# Side-chain swaps in a nanobody against a phage HPr domain

The nanobody covered a largely helical face of an HPr domain-containing protein from unclassified Caudoviricetes. Exposed isoleucine, methionine and phenylalanine side chains formed the middle of that surface, with a charged helix on one side and a strand on the other. All structures and changes in binding described here were computed, not measured.

Target sequence: MTKYKIHFHTPEEVKAFVEFASQQNYDIDISLNHYTIDAKSIMGIFSLDLSKELIITFHCSDEEAKEFYENFQKLLDN

Starting nanobody: QVQLQESGGGLVQAGGSLRLSCAASGSNIGNNTMGWYRQAPGKEREFVAAIRPSGMTLYADSVKGRFTISRDNAKNTVYLQMNSLKPEDTAVYYCAVFRLGDGPYIYWGQGTQVTVSS

This is the structural model for those sequences.
Amino acid sequence: MTKYKIHFHTPEEVKAFVEFASQQNYDIDISLNHYTIDAKSIMGIFSLDLSKELIITFHCSDEEAKEFYENFQKLLDN
Amino acid sequence: QVQLQESGGGLVQAGGSLRLSCAASGSNIGNNTMGWYRQAPGKEREFVAAIRPSGMTLYADSVKGRFTISRDNAKNTVYLQMNSLKPEDTAVYYCAVFRLGDGPYIYWGQGTQVTVSS
């Protein structure tokens, strides 16, 4: 399992993340404090306190997790 | 026990409008993220709109600018105003509530049919 930190600044970033996560065949979780939410659940992530830094947990290889993270950052290219 | 009852669905011509309602009981909607999903025949249930306790909203790209989610906390009711309806909006529409806990909980209503004729 590989973990990354993420901070969603807009509701649109949440939507983009969930759409990208939903395309993957591996499980992905988002955690804040003691809550763990399915990252493919838009309602779940949208319900979290988005002003806080969140932890992404990837249930895949380190290479797959790195590829996801890099590709998602490209989608957010401001 | 949380119960959600949708109403307001029906048959409408393309370009028309409908307002869906979701009456909740067993939970205070003002404390929970509420949402709408839809499911067309042969498709997976897809996200439409959500509203947080703060009033912040989120919409699927396919409905943004046409649909508006809102709530009335005194009536414990969530609404989906649907304008400029298209045939591809045809689906069963489900109200949903998300409750935080030891795992993700989404509680669903029974659904209401929306059919948009061309």
């Amino acid at each position: 399992m590989t973990k990354y930190k993420i901070h969603f600044h807009t509701p649109e970033e949440v939507k983009a993340f969930v759409e990208f996560a939903s395309q993957q065949n591996y499980d992905i979780d988002i955690s804040l404090n003691h809550y763990t939410i399915d990252a493919k659940s838009i309602m779940g992530i949208f319900s979290l306190d988005l002003s806080k830094e969140l932890i992404i947990t990837f249930h895949c290889s380190d290479e797959e997790a790195k590829e996801f993270y890099e590709n998602f950052q490209k989608l957010l290219d401001n | 026990q949380v119960q959600l009852q949708e109403s307001g669905g029906g048959l409408v011509q393309a370009g028309g409008s409908l307002r869906l309602s979701c009456a909740a009981s067993g939970s205070n909607i003002g404390n929970n993220t509420m949402g709408w999903y839809r499911q067309a025949p042969g498709k997976e249930r897809e996200f439409v709109a959500a509203i947080r306790p703060s009033g912040m909203t989120l919409y699927a790209d396919s409905v943004k600018g046409r649909f508006t989610i809102s709530r009335d906390n005194a009536k414990n009711t969530v609404y989906l105003q649907m304008n400029s309806l298209k045939p591809e909006d045809t689906a069963v529409y489900y109200c949903a509530v998300f409750r935080l806990g030891d795992g993700p909980y989404i509680y669903w209503g029974q659904g209401t049919q929306v059919t948009v004729s061309s």

Numbering runs sequentially along each chain, without an antibody scheme. At the start, the binder's CDR2 surrounded target Phe46, while CDR3 reached across target Met43 toward Tyr35 and Ile37. Each variant was made from the best design so far, called the parent.

## 1. I51E and L58F

In CDR2, Ile51 only grazed target Phe46, whereas Leu58 nestled among target Pro11, Lys15, Ile42 and Phe46. With both swapped, the modelled interaction got much weaker, and the parent stayed.

No reliable pose emerged. Phenylalanine may have been too bulky, or glutamate may have unsettled a position that usually faces the nanobody's core.

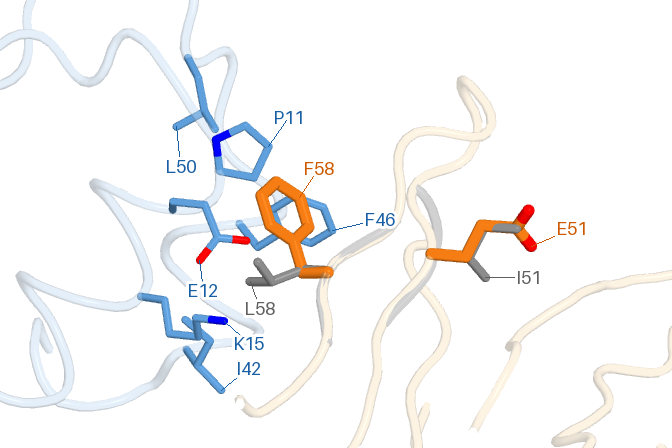
L58F and I51E laid onto the parent's pose near target Pro11, Ile42 and Phe46, with old side chains gray, new ones orange and target residues blue. The close-ups each come from a single predicted structure, whose polar contacts are dashed; some don't hold up in repeat predictions, and the text doesn't count them.

## 2. L58F and G101L

The same replacement of Leu58 came with a swap at CDR3's Gly101, which lightly touched target Tyr35. This variant was expected to be a much weaker binder and was dropped.

Its placement was uncertain too. Two large setbacks sharing L58F suggested that the ring crowded the space beside target Ile42 and Phe46, although neither isolated it.

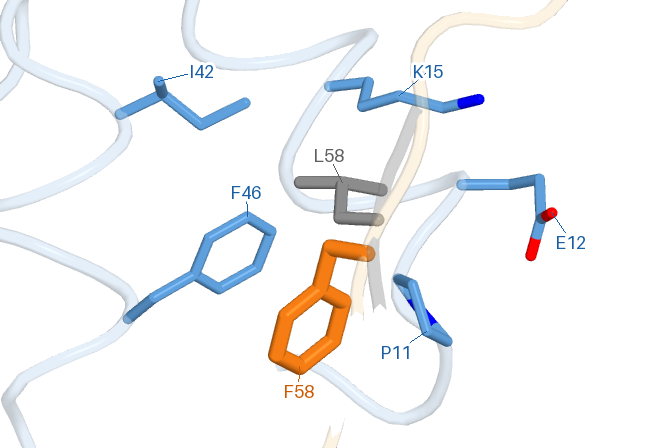
L58F among target Pro11, Lys15, Ile42 and Phe46.

## 3. T33S and L58I

CDR1's Thr33 lay against target Met43 and Ser47 and hydrogen-bonded to the latter. It became serine, while Leu58, beside target Phe46, became isoleucine. The modelled interaction got weaker, so neither swap was kept.

The new contacts could not be assigned. Serine retains the hydroxyl but lacks a methyl group, so lost packing was plausible, as was a poorer fit of the reshaped side chain at 58.

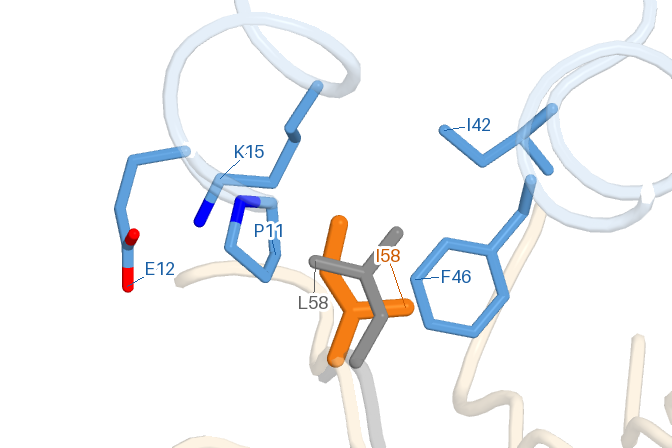
L58I beside target Lys15, Ile42 and Phe46.

## 4. F98Y

Phe98 in CDR3 covered target Met43, Gly44 and Ser47. Adding a hydroxyl left the modelled interaction about as strong as before, and the parent was retained.

Tyr98 preserved those contacts and also reached target Ile37. The ring probably did the useful work, since glycine leaves an open patch on a helix where a flat side chain can rest.

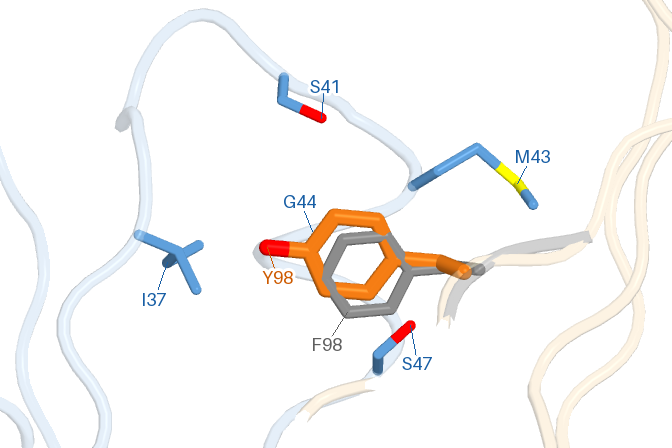
F98Y with target Ile37, Met43, Gly44 and Ser47.

## 5. L100E

CDR3's Leu100, which leaned on target Tyr35, became glutamate. The result was expected to be a weaker binder and was set aside.

Glu100 still touched target Tyr35 and added a hydrogen bond to it, but binder Phe98 lost its contact with target Met43. The new bond apparently could not repay the lost hydrophobic packing and the cost of drawing a charge partly out of water.

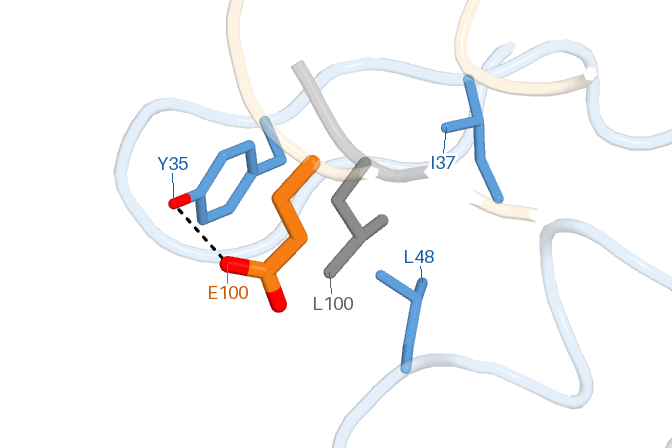
L100E near target Tyr35, Ile37 and Leu48.

## 6. F98D

Aspartate replaced the binder's ring over target Met43, Gly44 and Ser47. The modelled interaction got weaker, and Phe98 stayed.

There was no dependable pose to inspect. A short, charged side chain was presumably a poor cover for this mostly nonpolar patch.

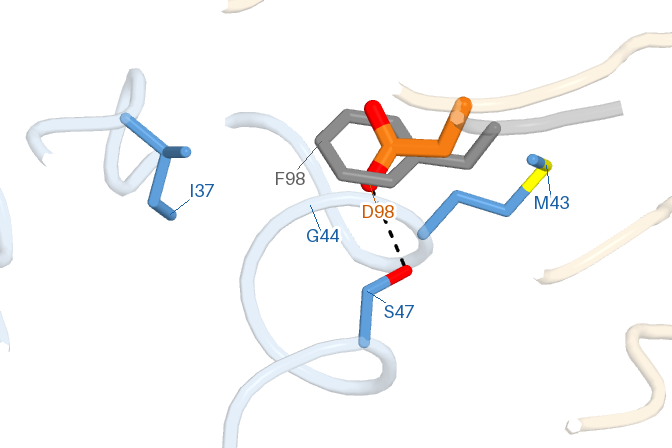
F98D facing target Met43, Gly44 and Ser47.

## 7. T33I

Binder Thr33, which touched target Met43 and hydrogen-bonded to target Ser47, became isoleucine. A weaker binder was predicted, leaving the parent in place.

The model did not settle on a binding arrangement. Isoleucine is branched like threonine but is larger and has no hydroxyl, so crowding or the missing hydrogen bond could have been responsible.

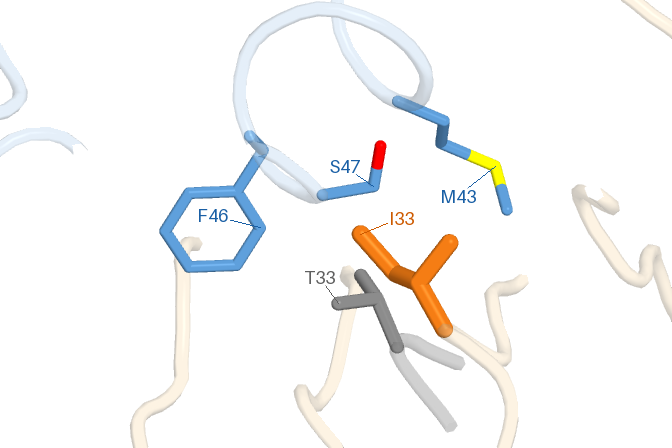
T33I next to target Met43, Phe46 and Ser47.

## 8. G101N

Binder Gly101 made only glancing contact with target Tyr35. With asparagine there, the strength of the modelled interaction was essentially unchanged, and the swap was not carried forward.

Asn101 did form a hydrogen bond to target Tyr35. At an interface's edge, such a bond often just replaces one to water, which may be why it earned nothing.

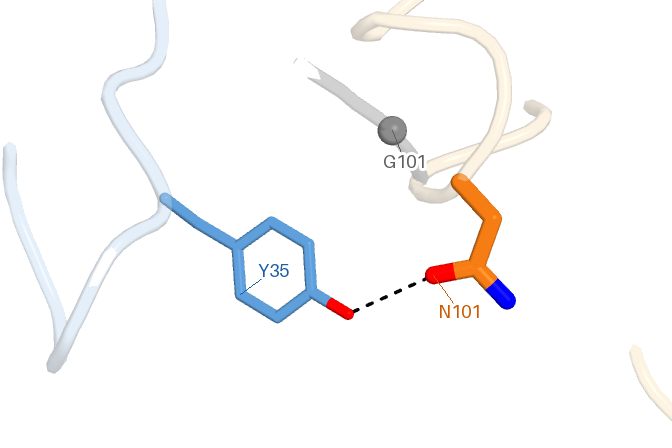
G101N beside target Tyr35.

## 9. A50G and R52I

CDR2's Ala50 and Arg52 both pressed against target Phe46, and the arginine hydrogen-bonded to the target backbone at Phe46 and Leu48. Swapping both made the modelled interaction much weaker, and the pair was discarded.

No trustworthy pose was found. Glycine removed a methyl group and isoleucine offered no side-chain hydrogen bonds, so either or both could have loosened the fit around target Phe46.

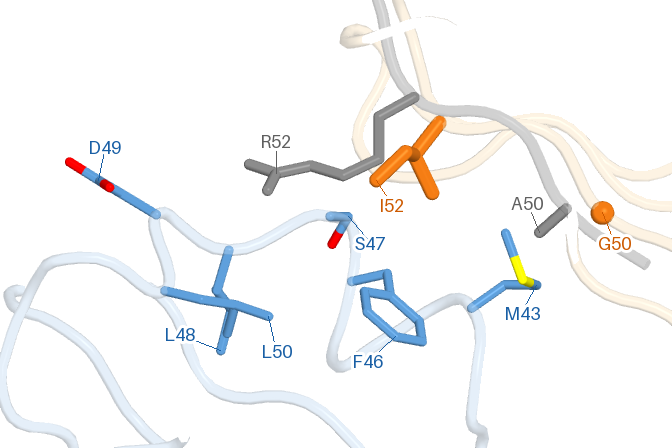
A50G and R52I around target Phe46, Ser47 and Leu48.

## 10. R52F and F98Q

Binder Arg52 bonded to the target backbone at Phe46 and Leu48, while binder Phe98 lay over target Gly44 and its neighbours. The double swap was expected to give a weaker binder, so the parent remained.

The geometry was unresolved. A hydrogen-bond donor had become a nonpolar ring and a ring had become polar, plausibly mismatching both sites, though their shares could not be separated.

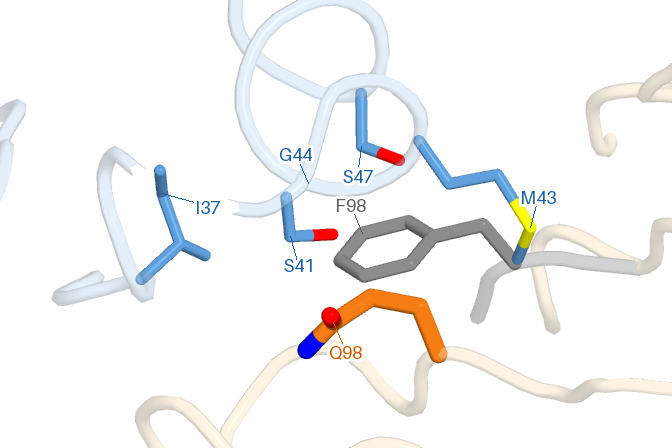
F98Q with target Ile37, Met43, Gly44 and Ser47.

## 11. L58G and F98Y

Binder Leu58 filled the space between target Pro11, Lys15, Ile42 and Phe46, and binder Phe98 covered target Met43, Gly44 and Ser47. The modelled interaction became far weaker, and neither swap survived.

The variant could not be placed with confidence. Because F98Y alone had been neutral, L58G was the likely cause: glycine would leave a gap and make the backbone more flexible.

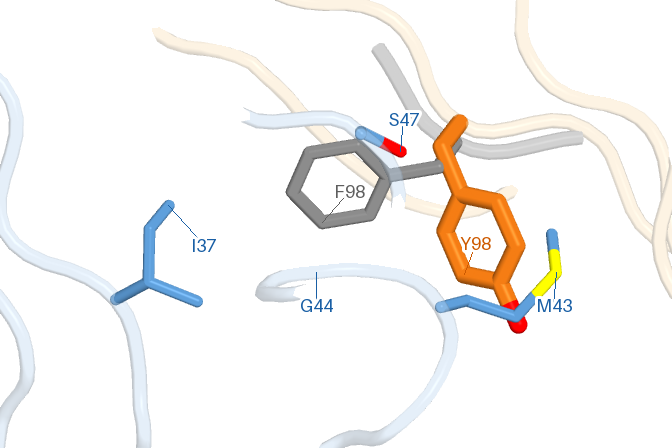
F98Y laid onto the parent's pose near target Met43, Gly44 and Ser47.

## 12. I51L and F98P

These swaps altered binder Ile51, at the fringe of target Phe46, and binder Phe98, over target Met43, Gly44 and Ser47. The variant was expected to be a weaker binder and was not adopted.

Leu51 remained marginal. Pro98 touched target Met43 and Ser47 but no longer Gly44, and binder Thr33 lost its hydrogen bond to target Ser47. Proline's smaller surface and constrained backbone seemed the likelier explanation, though I51L could have contributed.

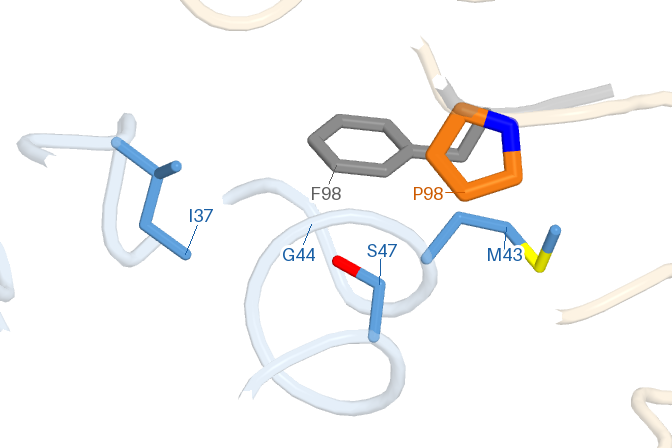
F98P near target Met43, Gly44 and Ser47.

## 13. N28S and R52N

Asn28 in CDR1 had no consistent target contact, while Arg52 touched target Phe46 and bonded to the target backbone at Phe46 and Leu48. The modelled interaction got much stronger, and this variant became the parent.

Asn52 kept the packing and backbone bond at target Phe46, but not the bond to Leu48. Binder Thr33 gained packing and a backbone hydrogen bond with target Phe46, while binder Tyr59 lost its backbone bond to target Lys15. A compact donor at 52 may have let the loops settle closer, although a contribution from N28S could not be excluded.

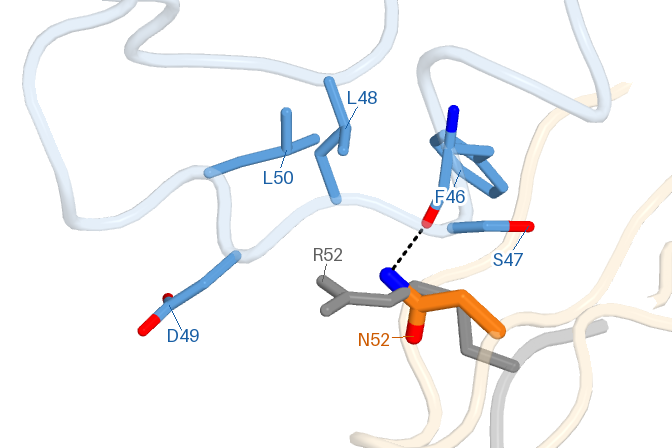
R52N beside target Phe46, Ser47 and Leu48.

## 14. Y59F and F98D

In the new parent, CDR2's Tyr59 only brushed target Lys15, and Phe98 contacted target Ile37, Met43, Gly44 and Ser47. These swaps weakened the modelled interaction and were dropped.

Phe59 bonded through its backbone to target Lys15. Asp98 touched target Met43 and bonded to the backbone of Gly44, but lost Ile37 and Ser47. Given the result of F98D alone, the new hydrogen bonds probably failed to make up for the missing ring.

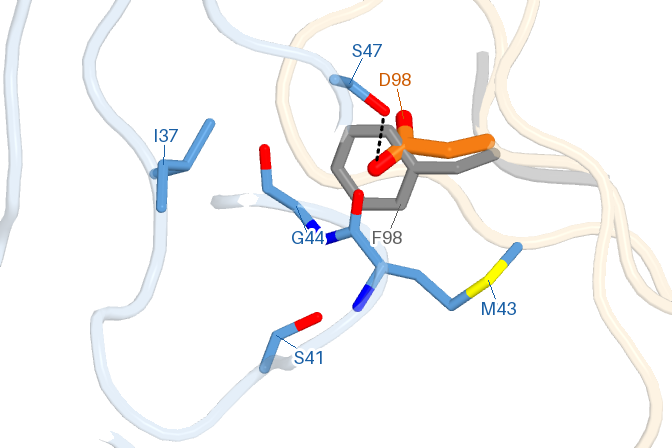
F98D with target Ile37, Met43, Gly44 and Ser47.

## 15. M56W

Met56 in CDR2 rested against target Pro11 and Phe46. The tryptophan variant was expected to be a stronger binder and took over as the parent.

Trp56 held those contacts and extended to target His9, Thr10 and Leu50, so its broad ring likely covered surface that methionine had left open. Binder Tyr59 regained its backbone bond to target Lys15. Binder Asp61 also came near target Glu19, a pairing of like charges that was apparently tolerated.

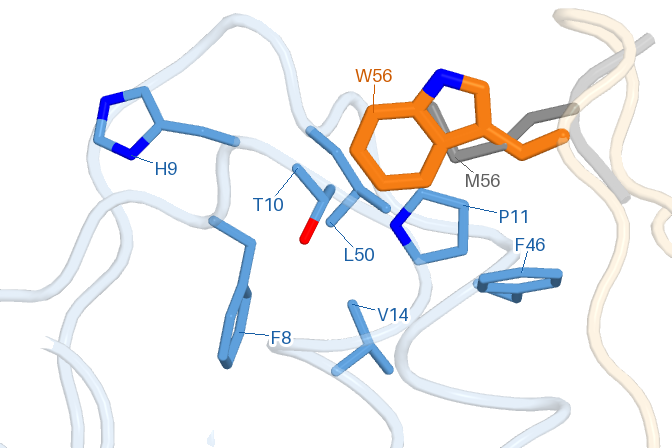
M56W among target His9, Thr10, Pro11, Phe46 and Leu50.

## 16. L58V and G101E

Binder Leu58 contacted target Pro11, Lys15, Ile42 and Phe46, and binder Gly101 skimmed target Tyr35. With these swaps the modelled interaction got stronger, and both were kept.

Val58 gave up target Pro11 but held the others, while Glu101 had no lasting target contact. A smaller hydrophobic residue may have fitted better beside binder Trp56, but the contacts did not clearly explain the gain, and neither swap was tested alone.

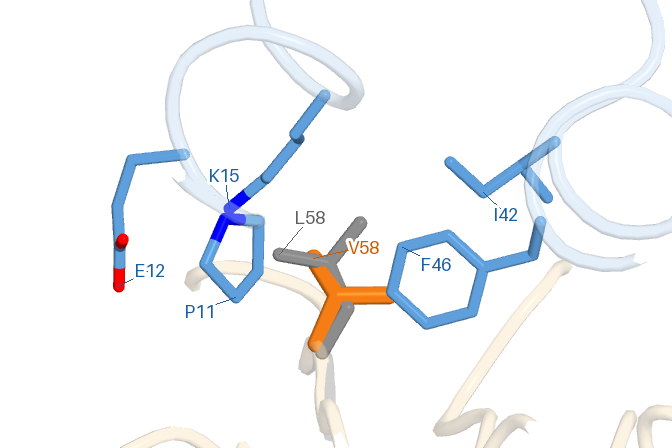
L58V near target Pro11, Lys15, Ile42 and Phe46.

## What this target wants from a binder

The best design carried N28S, R52N, M56W, L58V and G101E. It was expected to be a much stronger binder than the starting nanobody, and its interface was predicted with confidence.

Final nanobody: QVQLQESGGGLVQAGGSLRLSCAASGSSIGNNTMGWYRQAPGKEREFVAAINPSGWTVYADSVKGRFTISRDNAKNTVYLQMNSLKPEDTAVYYCAVFRLEDGPYIYWGQGTQVTVSS

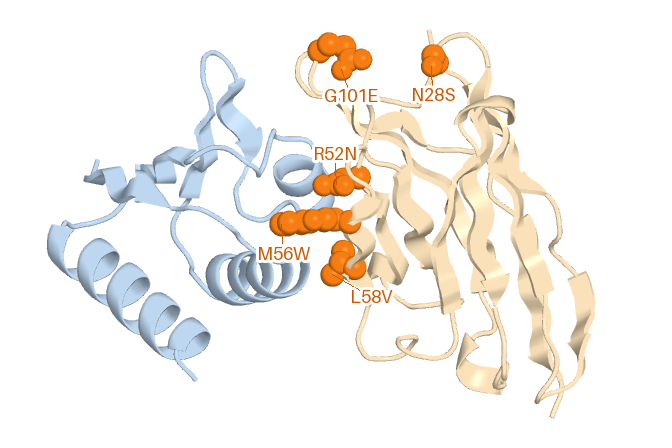
The whole final complex, with the target pale blue, the binder pale orange and side chains that differ from the start as orange spheres.

Above all, the predictions favored a close fit around target Phe46. Binder Ala50, Trp56 and Val58 supplied nonpolar packing, while the compact polar residues Thr33 and Asn52 hydrogen-bonded to its backbone. Position 56 suited a large aromatic ring, and position 58 a modest aliphatic side chain.

They also favored phenylalanine or tyrosine at binder position 98, over target Met43 and Gly44, and leucine over glutamate at 100, against target Tyr35. Binder Tyr37 and Ile106 touched target Met43, binder Phe47 touched target Ile42, and binder Asp61 formed a salt bridge with target Lys15, though none of these was varied.

The predictions disfavored aspartate at 98 and isoleucine at 33. Paired swaps argued, less directly, against glycine or phenylalanine at 58, hydrophobic residues at 52, and glutamine or proline at 98. Extra hydrogen bonds to target Tyr35 brought no predicted benefit, and trading hydrophobic packing for a polar contact in CDR3 was a move to avoid.